Shaping a minibinder for RNA polymerase subunit sigma-24

How does a small protein grip a largely helical surface where greasy leucines lie among serines, glutamines and charged side chains? Covering the nonpolar groups is favorable, but every polar group buried along the way loses its water and needs a new partner. That is the problem posed by this site on RNA polymerase subunit sigma-24 from Alphaproteobacteria. All the structures and binding effects described here are computed, not measured.

The target sequence is: MPRASRLSESEKEDSLLAIDARNGSQSAFNRLMDKHYPAVMRYLSGHVQDIDQAYDIAQDTFVAVFRNLDRYDPQRPLLAWVFVIARNKARDHHRRRKALRWVGLDGERDDFVSDAPNPEEIASSASNLERAQGLLEALPEGLRTPLLLSVTDDLSLVQIGDIMGLSAKAVEVRIYRARKFLKEQYSE

The starting binder, 68 residues long, is: MGSRKLEFYREDGRYYILLTVEYGDRTVPIFFSSSDGRTYRIGDKVFSDEEARFHARRAEAAFLALAR

Structure prediction before any mutation:
Amino acid sequence: MPRASRLSESEKEDSLLAIDARNGSQSAFNRLMDKHYPAVMRYLSGHVQDIDQAYDIAQDTFVAVFRNLDRYDPQRPLLAWVFVIARNKARDHHRRRKALRWVGLDGERDDFVSDAPNPEEIASSASNLERAQGLLEALPEGLRTPLLLSVTDDLSLVQIGDIMGLSAKAVEVRIYRARKFLKEQYSE
Amino acid sequence: MGSRKLEFYREDGRYYILLTVEYGDRTVPIFFSSSDGRTYRIGDKVFSDEEARFHARRAEAAFLALAR
């Protein structure tokens, strides 16, 4: 029996759109991009610290997808292939920041008049946001990636494994370890 | 087991993004508010609508792991 899982109807649609885009249909590529851009941004939100970086990497990802459509295997889920590219672009972006100072938009510092209704709620909310961000940043990348991919209802352990070059079992173990890590850190 | 709720709503001319996570006997709110729907505030931080949603989704992912 073949090991390849059957493609869902959504995944079959992706394969057909990718073939059309490969054959020159700009509208087919735009539909693929529009369909999958939110998932790529959700994934990138856990790997980068600001949305401008996420937009840059997402753009690079879909440019690379477009330029390499002839290498896509239509019998495999397109989104898994897109995530492989996104992961590689995110890793390249991290190395460039460490080696070279990336000059982002340091934007103007604005004085902001708050109309927030409750100072206690505002203070609690800001602390909770910082804690959530700190929890994600404290995770090793090898545990963070499978955890973030697992919160997407559209991905199985096998699909996550395809993205990461791991068995489904290895993914399951990493998700377990990631959850254990977060629970220990949050409780302290 | 916990639960979470991410809401986007408008009330009394104000715009809100609220993430509430219940974990054990704790309730963890994350609350962004805006008077114009374009610029959101949480504590000392100021975000565009897109930035606030980005950070809310990121926080949701972190707390989902805690709930499981």
């Amino acid at each position: 029996m073949p090991r390849a899982s059957r493609l869902s109807e959504s995944e079959k649609e992706d394969s057909l759109l990718a073939i059309d885009a490969r054959n020159g249909s700009q509208s087919a590529f735009n539909r693929l991009m529009d369909k999958h851009y939110p998932a790529v941004m959700r994934y990138l939100s856990g790997h980068v610290q600001d949305i401008d970086q996420a937009y840059d990497i997402a753009q690079d990802t879909f440019v690379a997808v477009f330029r390499n459509l002839d290498r896509y295997d239509p019998q495999r889920p397109l989104l898994a292939w897109v995530f492989v590219i996104a992961r590689n672009k995110a890793r390249d972006h991290h190395r460039r920041r460490k080696a070279l100072r990336w000059v982002g938009l340091d934007g103007e510092r604005d004085d902001f008049v708050s109309d927030a209704p409750n100072p206690e709620e505002i203070a609690s909310s800001a602390s909770n946001l910082e804690r959530a961000q700190g929890l994600l940043e404290a995770l090793p990348e090898g545990l963070r990636t499978p955890l973030l991919l697992s919160v997407t209802d559209d991905l199985s352990l096998v699909q996550i494994g395809d993205i990461m070059g791991l068995s489904a079992k290895a993914v399951e173990v990493r998700i377990y370890r990631a959850r254990k890590f977060l629970k220990e850190q949050y409780s302290e | 087991m916990g639960s979470r709720k991410l809401e986007f709503y408008r009330e009394d001319g104000r715009y809100y993004i609220l993430l509430t996570v219940e974990y054990g006997d704790r309730t963890v709110p994350i609350f962004f508010s805006s008077s114009d729907g374009r610029t959101y505030r949480i504590g000392d931080k100021v975000f565009s609508d897109e930035e606030a949603r980005f950070h809310a989704r990121r926080a949701e992912a972190a707390f989902l792991a805690l709930a499981r």

The binder meets the target with its helix and several strands. Each candidate is made from the incumbent, the best design so far, and compared with it. Replacements are always in the binder.

What happens with P29→E/F54→Y? The proline, in the third strand, makes a backbone hydrogen bond to target N128, while the phenylalanine, in the helix, rests against target S45, D50, I51 and A54. The pair is predicted to improve binding, and this candidate becomes the incumbent. Binder E29 keeps the backbone bond, Y54 keeps most of the packing and adds a hydrogen bond to the backbone of target V48, and binder R58 gains contact with target Q49. The new hydroxyl is a plausible cause, but the two replacements cannot be credited separately.

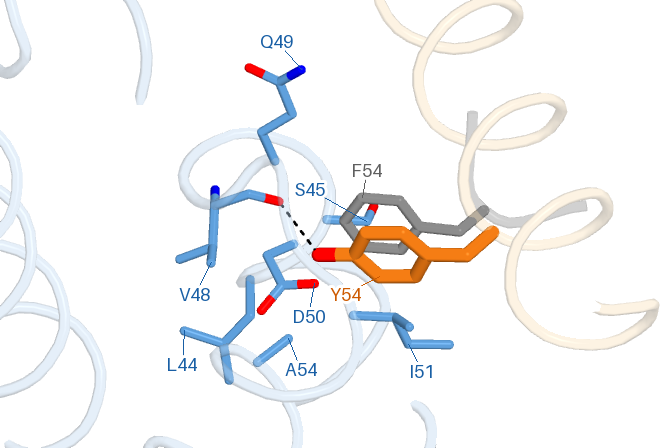
F54→Y beside target S45, V48, I51 and A54, with the old side chain gray, the new one orange and target residues blue. These views use one predicted model apiece and draw its polar contacts as dashes; only those that persist from model to model count as bonds in the text.

What does D44→Y do, at a loop aspartate with no lasting target contact? It is predicted to weaken binding greatly, and the incumbent stays. The candidate cannot be placed reliably on the target, so contacts offer no explanation. Aspartate often supports tight turns, and the loop may depend on it.

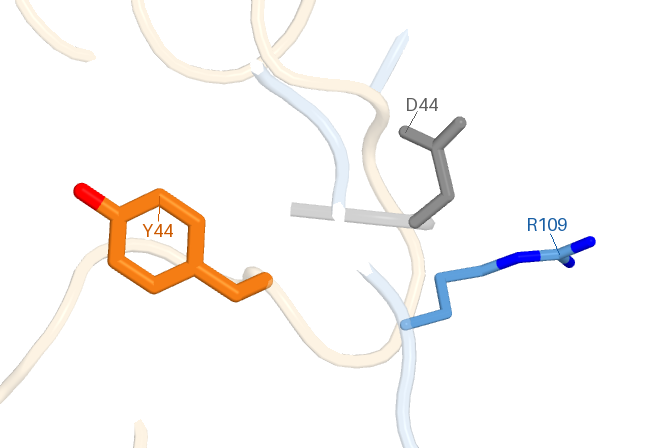
D44→Y near target R109, with the variant laid onto the earlier design's pose.

How does F31→L fare in the third strand? The phenylalanine touches target P117, E121 and S125, and its backbone bonds to that serine. This candidate is predicted to bind more tightly and takes over. Leucine keeps the backbone bond and gives up the packing. Lost contacts do not explain a gain, though a smaller side chain may let the strand settle more comfortably.

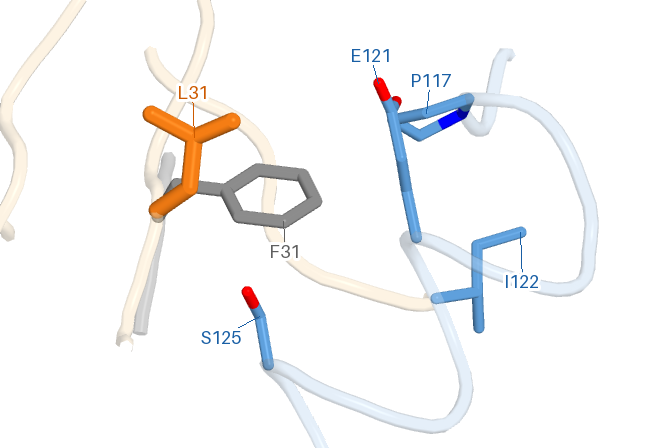
F31→L beside target P117, E121, I122 and S125.

And A61→L, where a helix alanine only grazes target L148 and V151? The replacement is predicted to stabilize the complex and is carried forward. The leucine presses against target L148, probably filling nonpolar space that a methyl group leaves open.

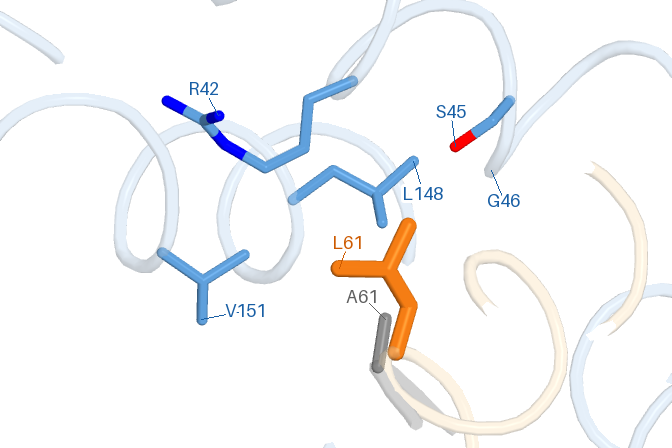
A61→L among target R42, S45, G46, L148 and V151.

What comes of V21→F, at a second-strand valine that makes no consistent contact with the target? Binding is predicted to strengthen, so the phenylalanine joins the incumbent. Its ring reaches target Y186, while binder R58 loses contact with target L136. The larger aromatic side chain seems to span a gap that valine cannot.

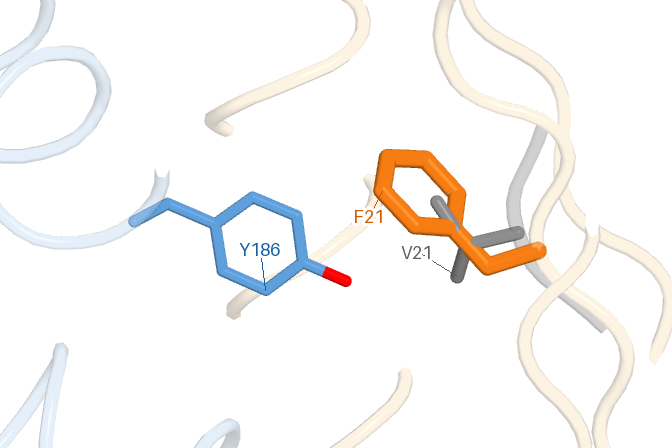
V21→F beside target Y186.

What about D44→N/L61→E? The loop aspartate still has no regular partner on the target, and in the current incumbent the leucine leans on target S45. Together they are predicted to impair binding severely, and neither is kept. No dependable arrangement of the complex emerges. Burying a carboxylate in place of leucine could be costly, but the loop replacement may contribute too.

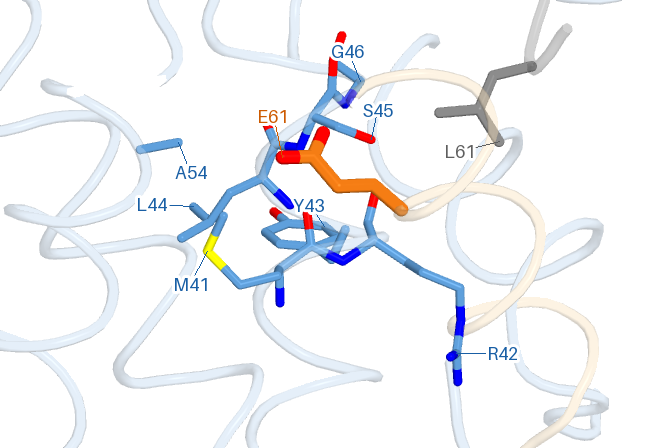
L61→E near target M41, R42, S45 and G46, with the variant laid onto the earlier design's pose.

How does L61→H do alone, replacing that same leucine against target S45? The complex is predicted to be strongly destabilized, so leucine remains. The binder's placement is too uncertain to read contacts from, but a polar ring may be a poor match for a space bordered by target L148.

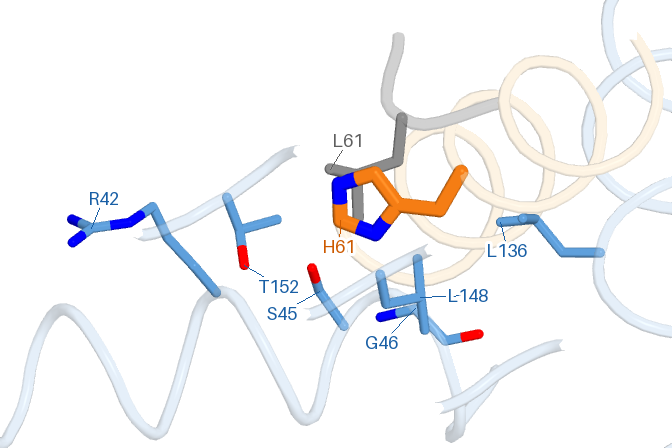
L61→H near target S45, L136, L148 and T152, with the variant laid onto the earlier design's pose.

Does E50→D matter, when this helix glutamate lies against target I51 and Y55 and hydrogen-bonds to the tyrosine? Predicted binding is about the same, and the incumbent keeps glutamate. The shorter aspartate loses the bond and only brushes both residues, which suggests that these contacts contribute little.

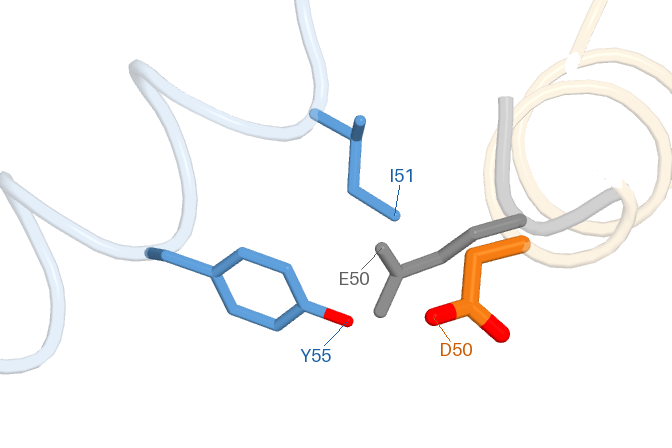
E50→D beside target I51 and Y55.

What would you expect of E29→F, where the strand glutamate bonds to target N128 through its backbone? The candidate is predicted to bind more weakly and is set aside. Phenylalanine preserves the bond and adds no packing, so the contacts leave the loss unexplained. Perhaps this side chain faces water, which would suit a charge better than a ring.

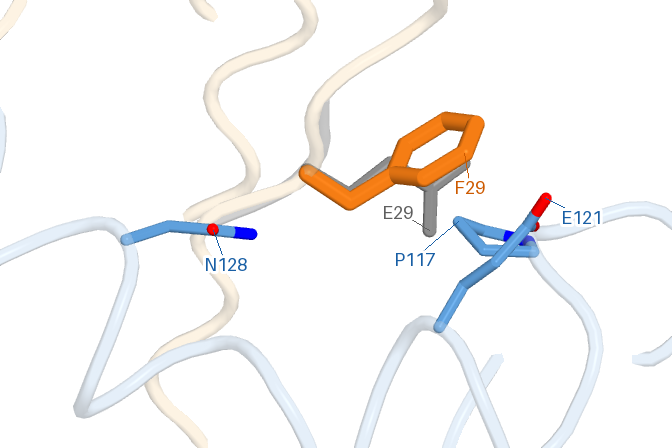
E29→F near target P117, E121 and N128, with the old binder laid onto the new pose.

Back in the helix, what follows from L61→F, at the leucine touching target S45? It is predicted to weaken binding, and leucine again stays. The ring contacts target R42, S45, G46, L136, L148 and T152, while binder A62 shifts from target L136 to L135. Broader contact need not mean a better fit, and the rigid ring may be nudging the helix out of place.

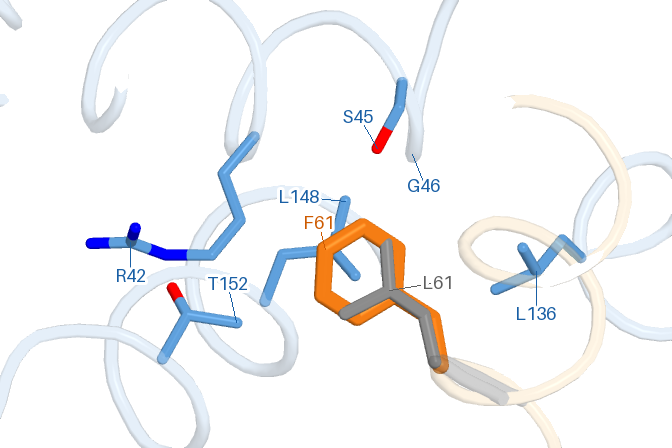
L61→F among target R42, S45, G46, L136, L148 and T152.

What is the effect of H55→Q, given that this helix histidine hydrogen-bonds to target Q133 through both backbone and side chain? Binding is predicted to change little, and histidine is retained. Glutamine keeps a side-chain bond to target Q133, loses the backbone one, and bonds to the backbone of target Q49. Either polar side chain appears able to serve here.

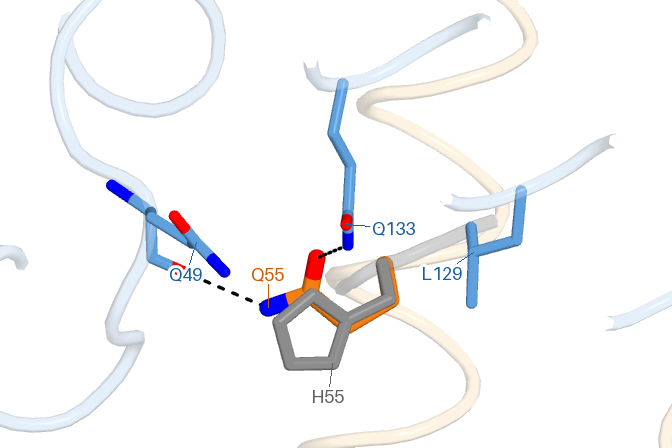
H55→Q beside target Q49, L129 and Q133.

How about Y23→E, at a second-strand tyrosine resting on target Y186? The predicted stability of the complex is roughly unchanged, and the incumbent stands. Glutamate scarcely reaches target Y186, while binder R58 gains a hydrogen bond to target Q133. The tyrosine's packing seems dispensable, possibly because other binder residues also cover that target ring.

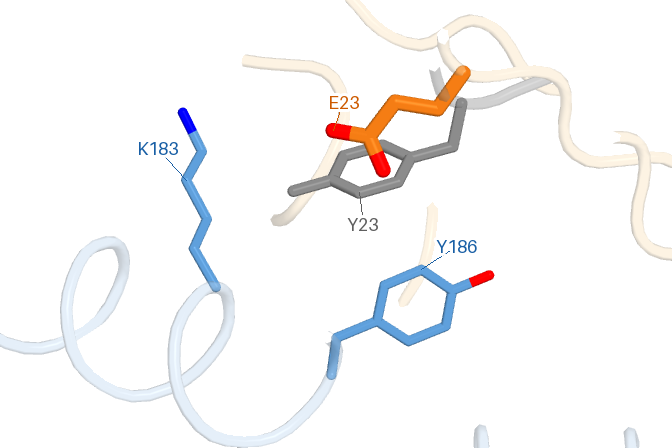
Y23→E beside target K183 and Y186.

Where does I42→Q lead, when the fourth-strand isoleucine sits on target S125, A126 and L129? It is predicted to impair binding and is dropped. Glutamine holds only target L129, which binder F47 now also touches, and binder L31 loses its backbone bond to target S125. A branched nonpolar side chain probably seats the sheet against this target helix better than an amide does.

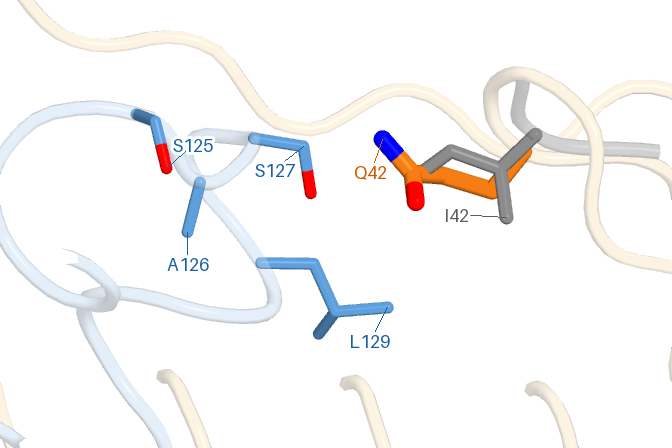
I42→Q beside target S125, A126, S127 and L129.

What do you make of K45→I/R58→W? The fifth-strand lysine forms a salt bridge with target E130. The helix arginine forms another with target E137, bonds to the backbone of target S45 and V48, and lies along target S45, Q49 and Q133. The candidate is predicted to bind far more weakly and is not kept. Isoleucine just skims target A126. Tryptophan spreads over target S45 through Q49, Q133 and L136, and bonds to the backbone of Q133. Both salt bridges vanish, and the added packing probably cannot repay that loss, although each replacement's share is unknown.

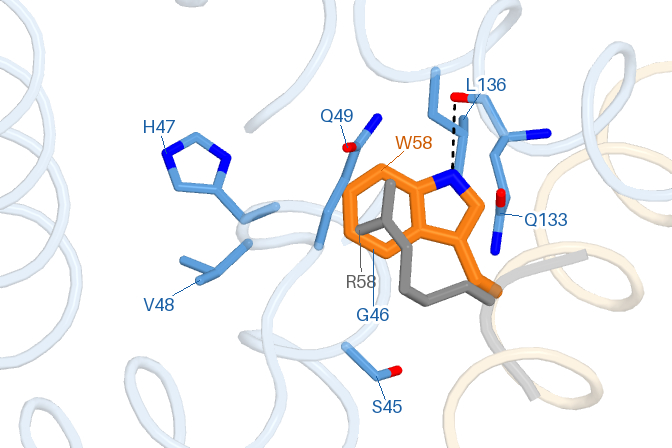
R58→W beside target S45 through Q49, Q133 and L136.

How does the complex respond to L31→H/A59→W? The strand leucine makes its backbone bond to target S125, and the helix alanine lightly touches target L129, A132 and Q133. The pair is predicted to destabilize it greatly, leaving the incumbent in place. There is no trustworthy bound structure to inspect. Tryptophan may be too bulky for the alanine's space, but the histidine cannot be cleared of blame.

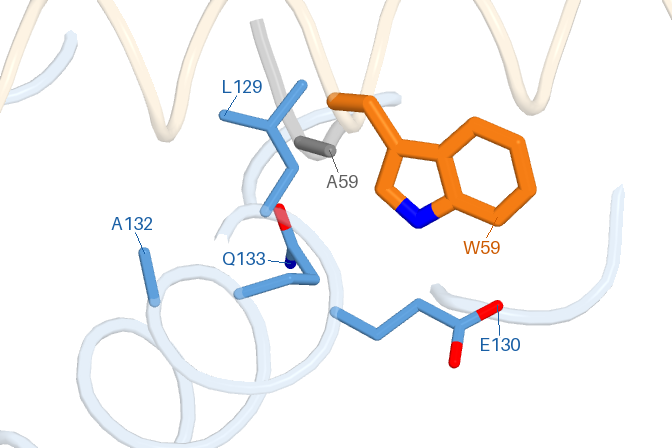
A59→W near target L129, E130, A132 and Q133, with the variant laid onto the earlier design's pose.

What happens with Y23→E/A62→V, where the tyrosine rests on target Y186 and the helix alanine on target A132 and L136? The pair is predicted to strengthen binding, and both replacements are kept. Binder E23 has no lasting target contact, while V62 keeps the alanine's partners. Binder V28 now reaches target Y186, binder R58 regains target L136, and binder F63 leaves target A132. Since Y23→E alone makes little difference, valine is the likely source of the gain, perhaps by filling a small nonpolar hollow more snugly.

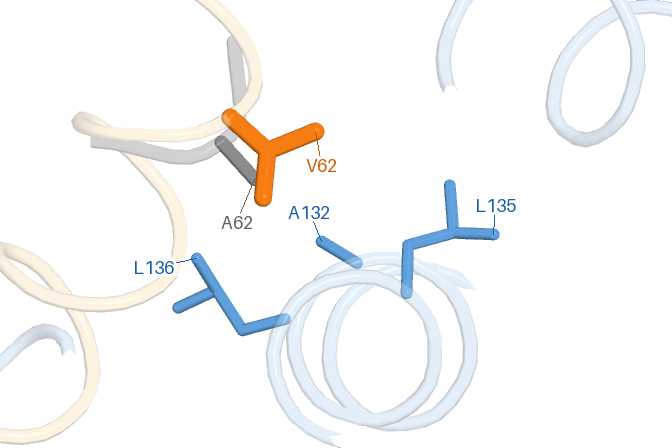
A62→V beside target A132, L135 and L136.

This candidate is the best overall and is predicted to bind far more tightly than the start. It carries V21→F/Y23→E/P29→E/F31→L/F54→Y/A61→L/A62→V, and its sequence is: MGSRKLEFYREDGRYYILLTFEEGDRTVEILFSSSDGRTYRIGDKVFSDEEARYHARRAELVFLALAR

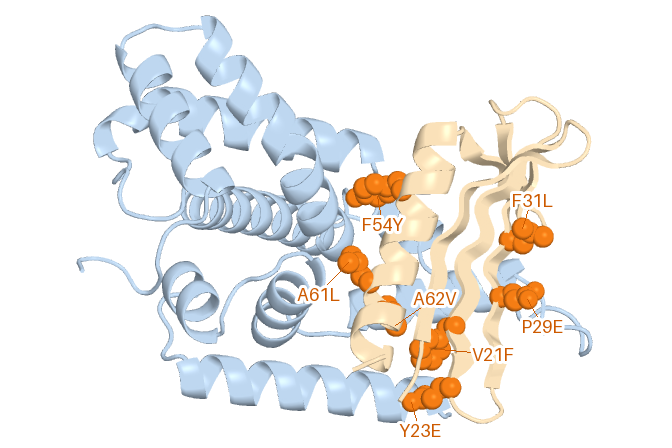
The whole final complex, with the target pale blue, the binder pale orange and side chains that differ from the start as orange spheres.

So what does this target want from a binder? The predictions favor nonpolar side chains sized to their spaces. In the binder's helix, that means leucine at 61, ahead of alanine, histidine or phenylalanine, and probably valine at 62, with F63, A65 and L66 extending the contact over target L147, L182 and Y186. In the sheet, binder I30, F32 and I42 cover target L129, and the backbone at 29 and 31 bonds to target N128 and S125. Glutamate at 29 and leucine at 31 each do better than phenylalanine. Phenylalanine is preferred to valine at 21, although its contact does not persist in the final complex.

Around that core, the favored binder has polar groups with partners: tyrosine at 54, histidine or glutamine at 55, lysine at 45 opposite target E130, and arginine at 58 bonding to the target's backbone. Binder positions 23 and 50 tolerate the replacements tried. The predictions argue against polar side chains at 42 and 61, tyrosine in place of the loop aspartate at 44 and, less certainly because each comes with another replacement, tryptophan at 58 or 59.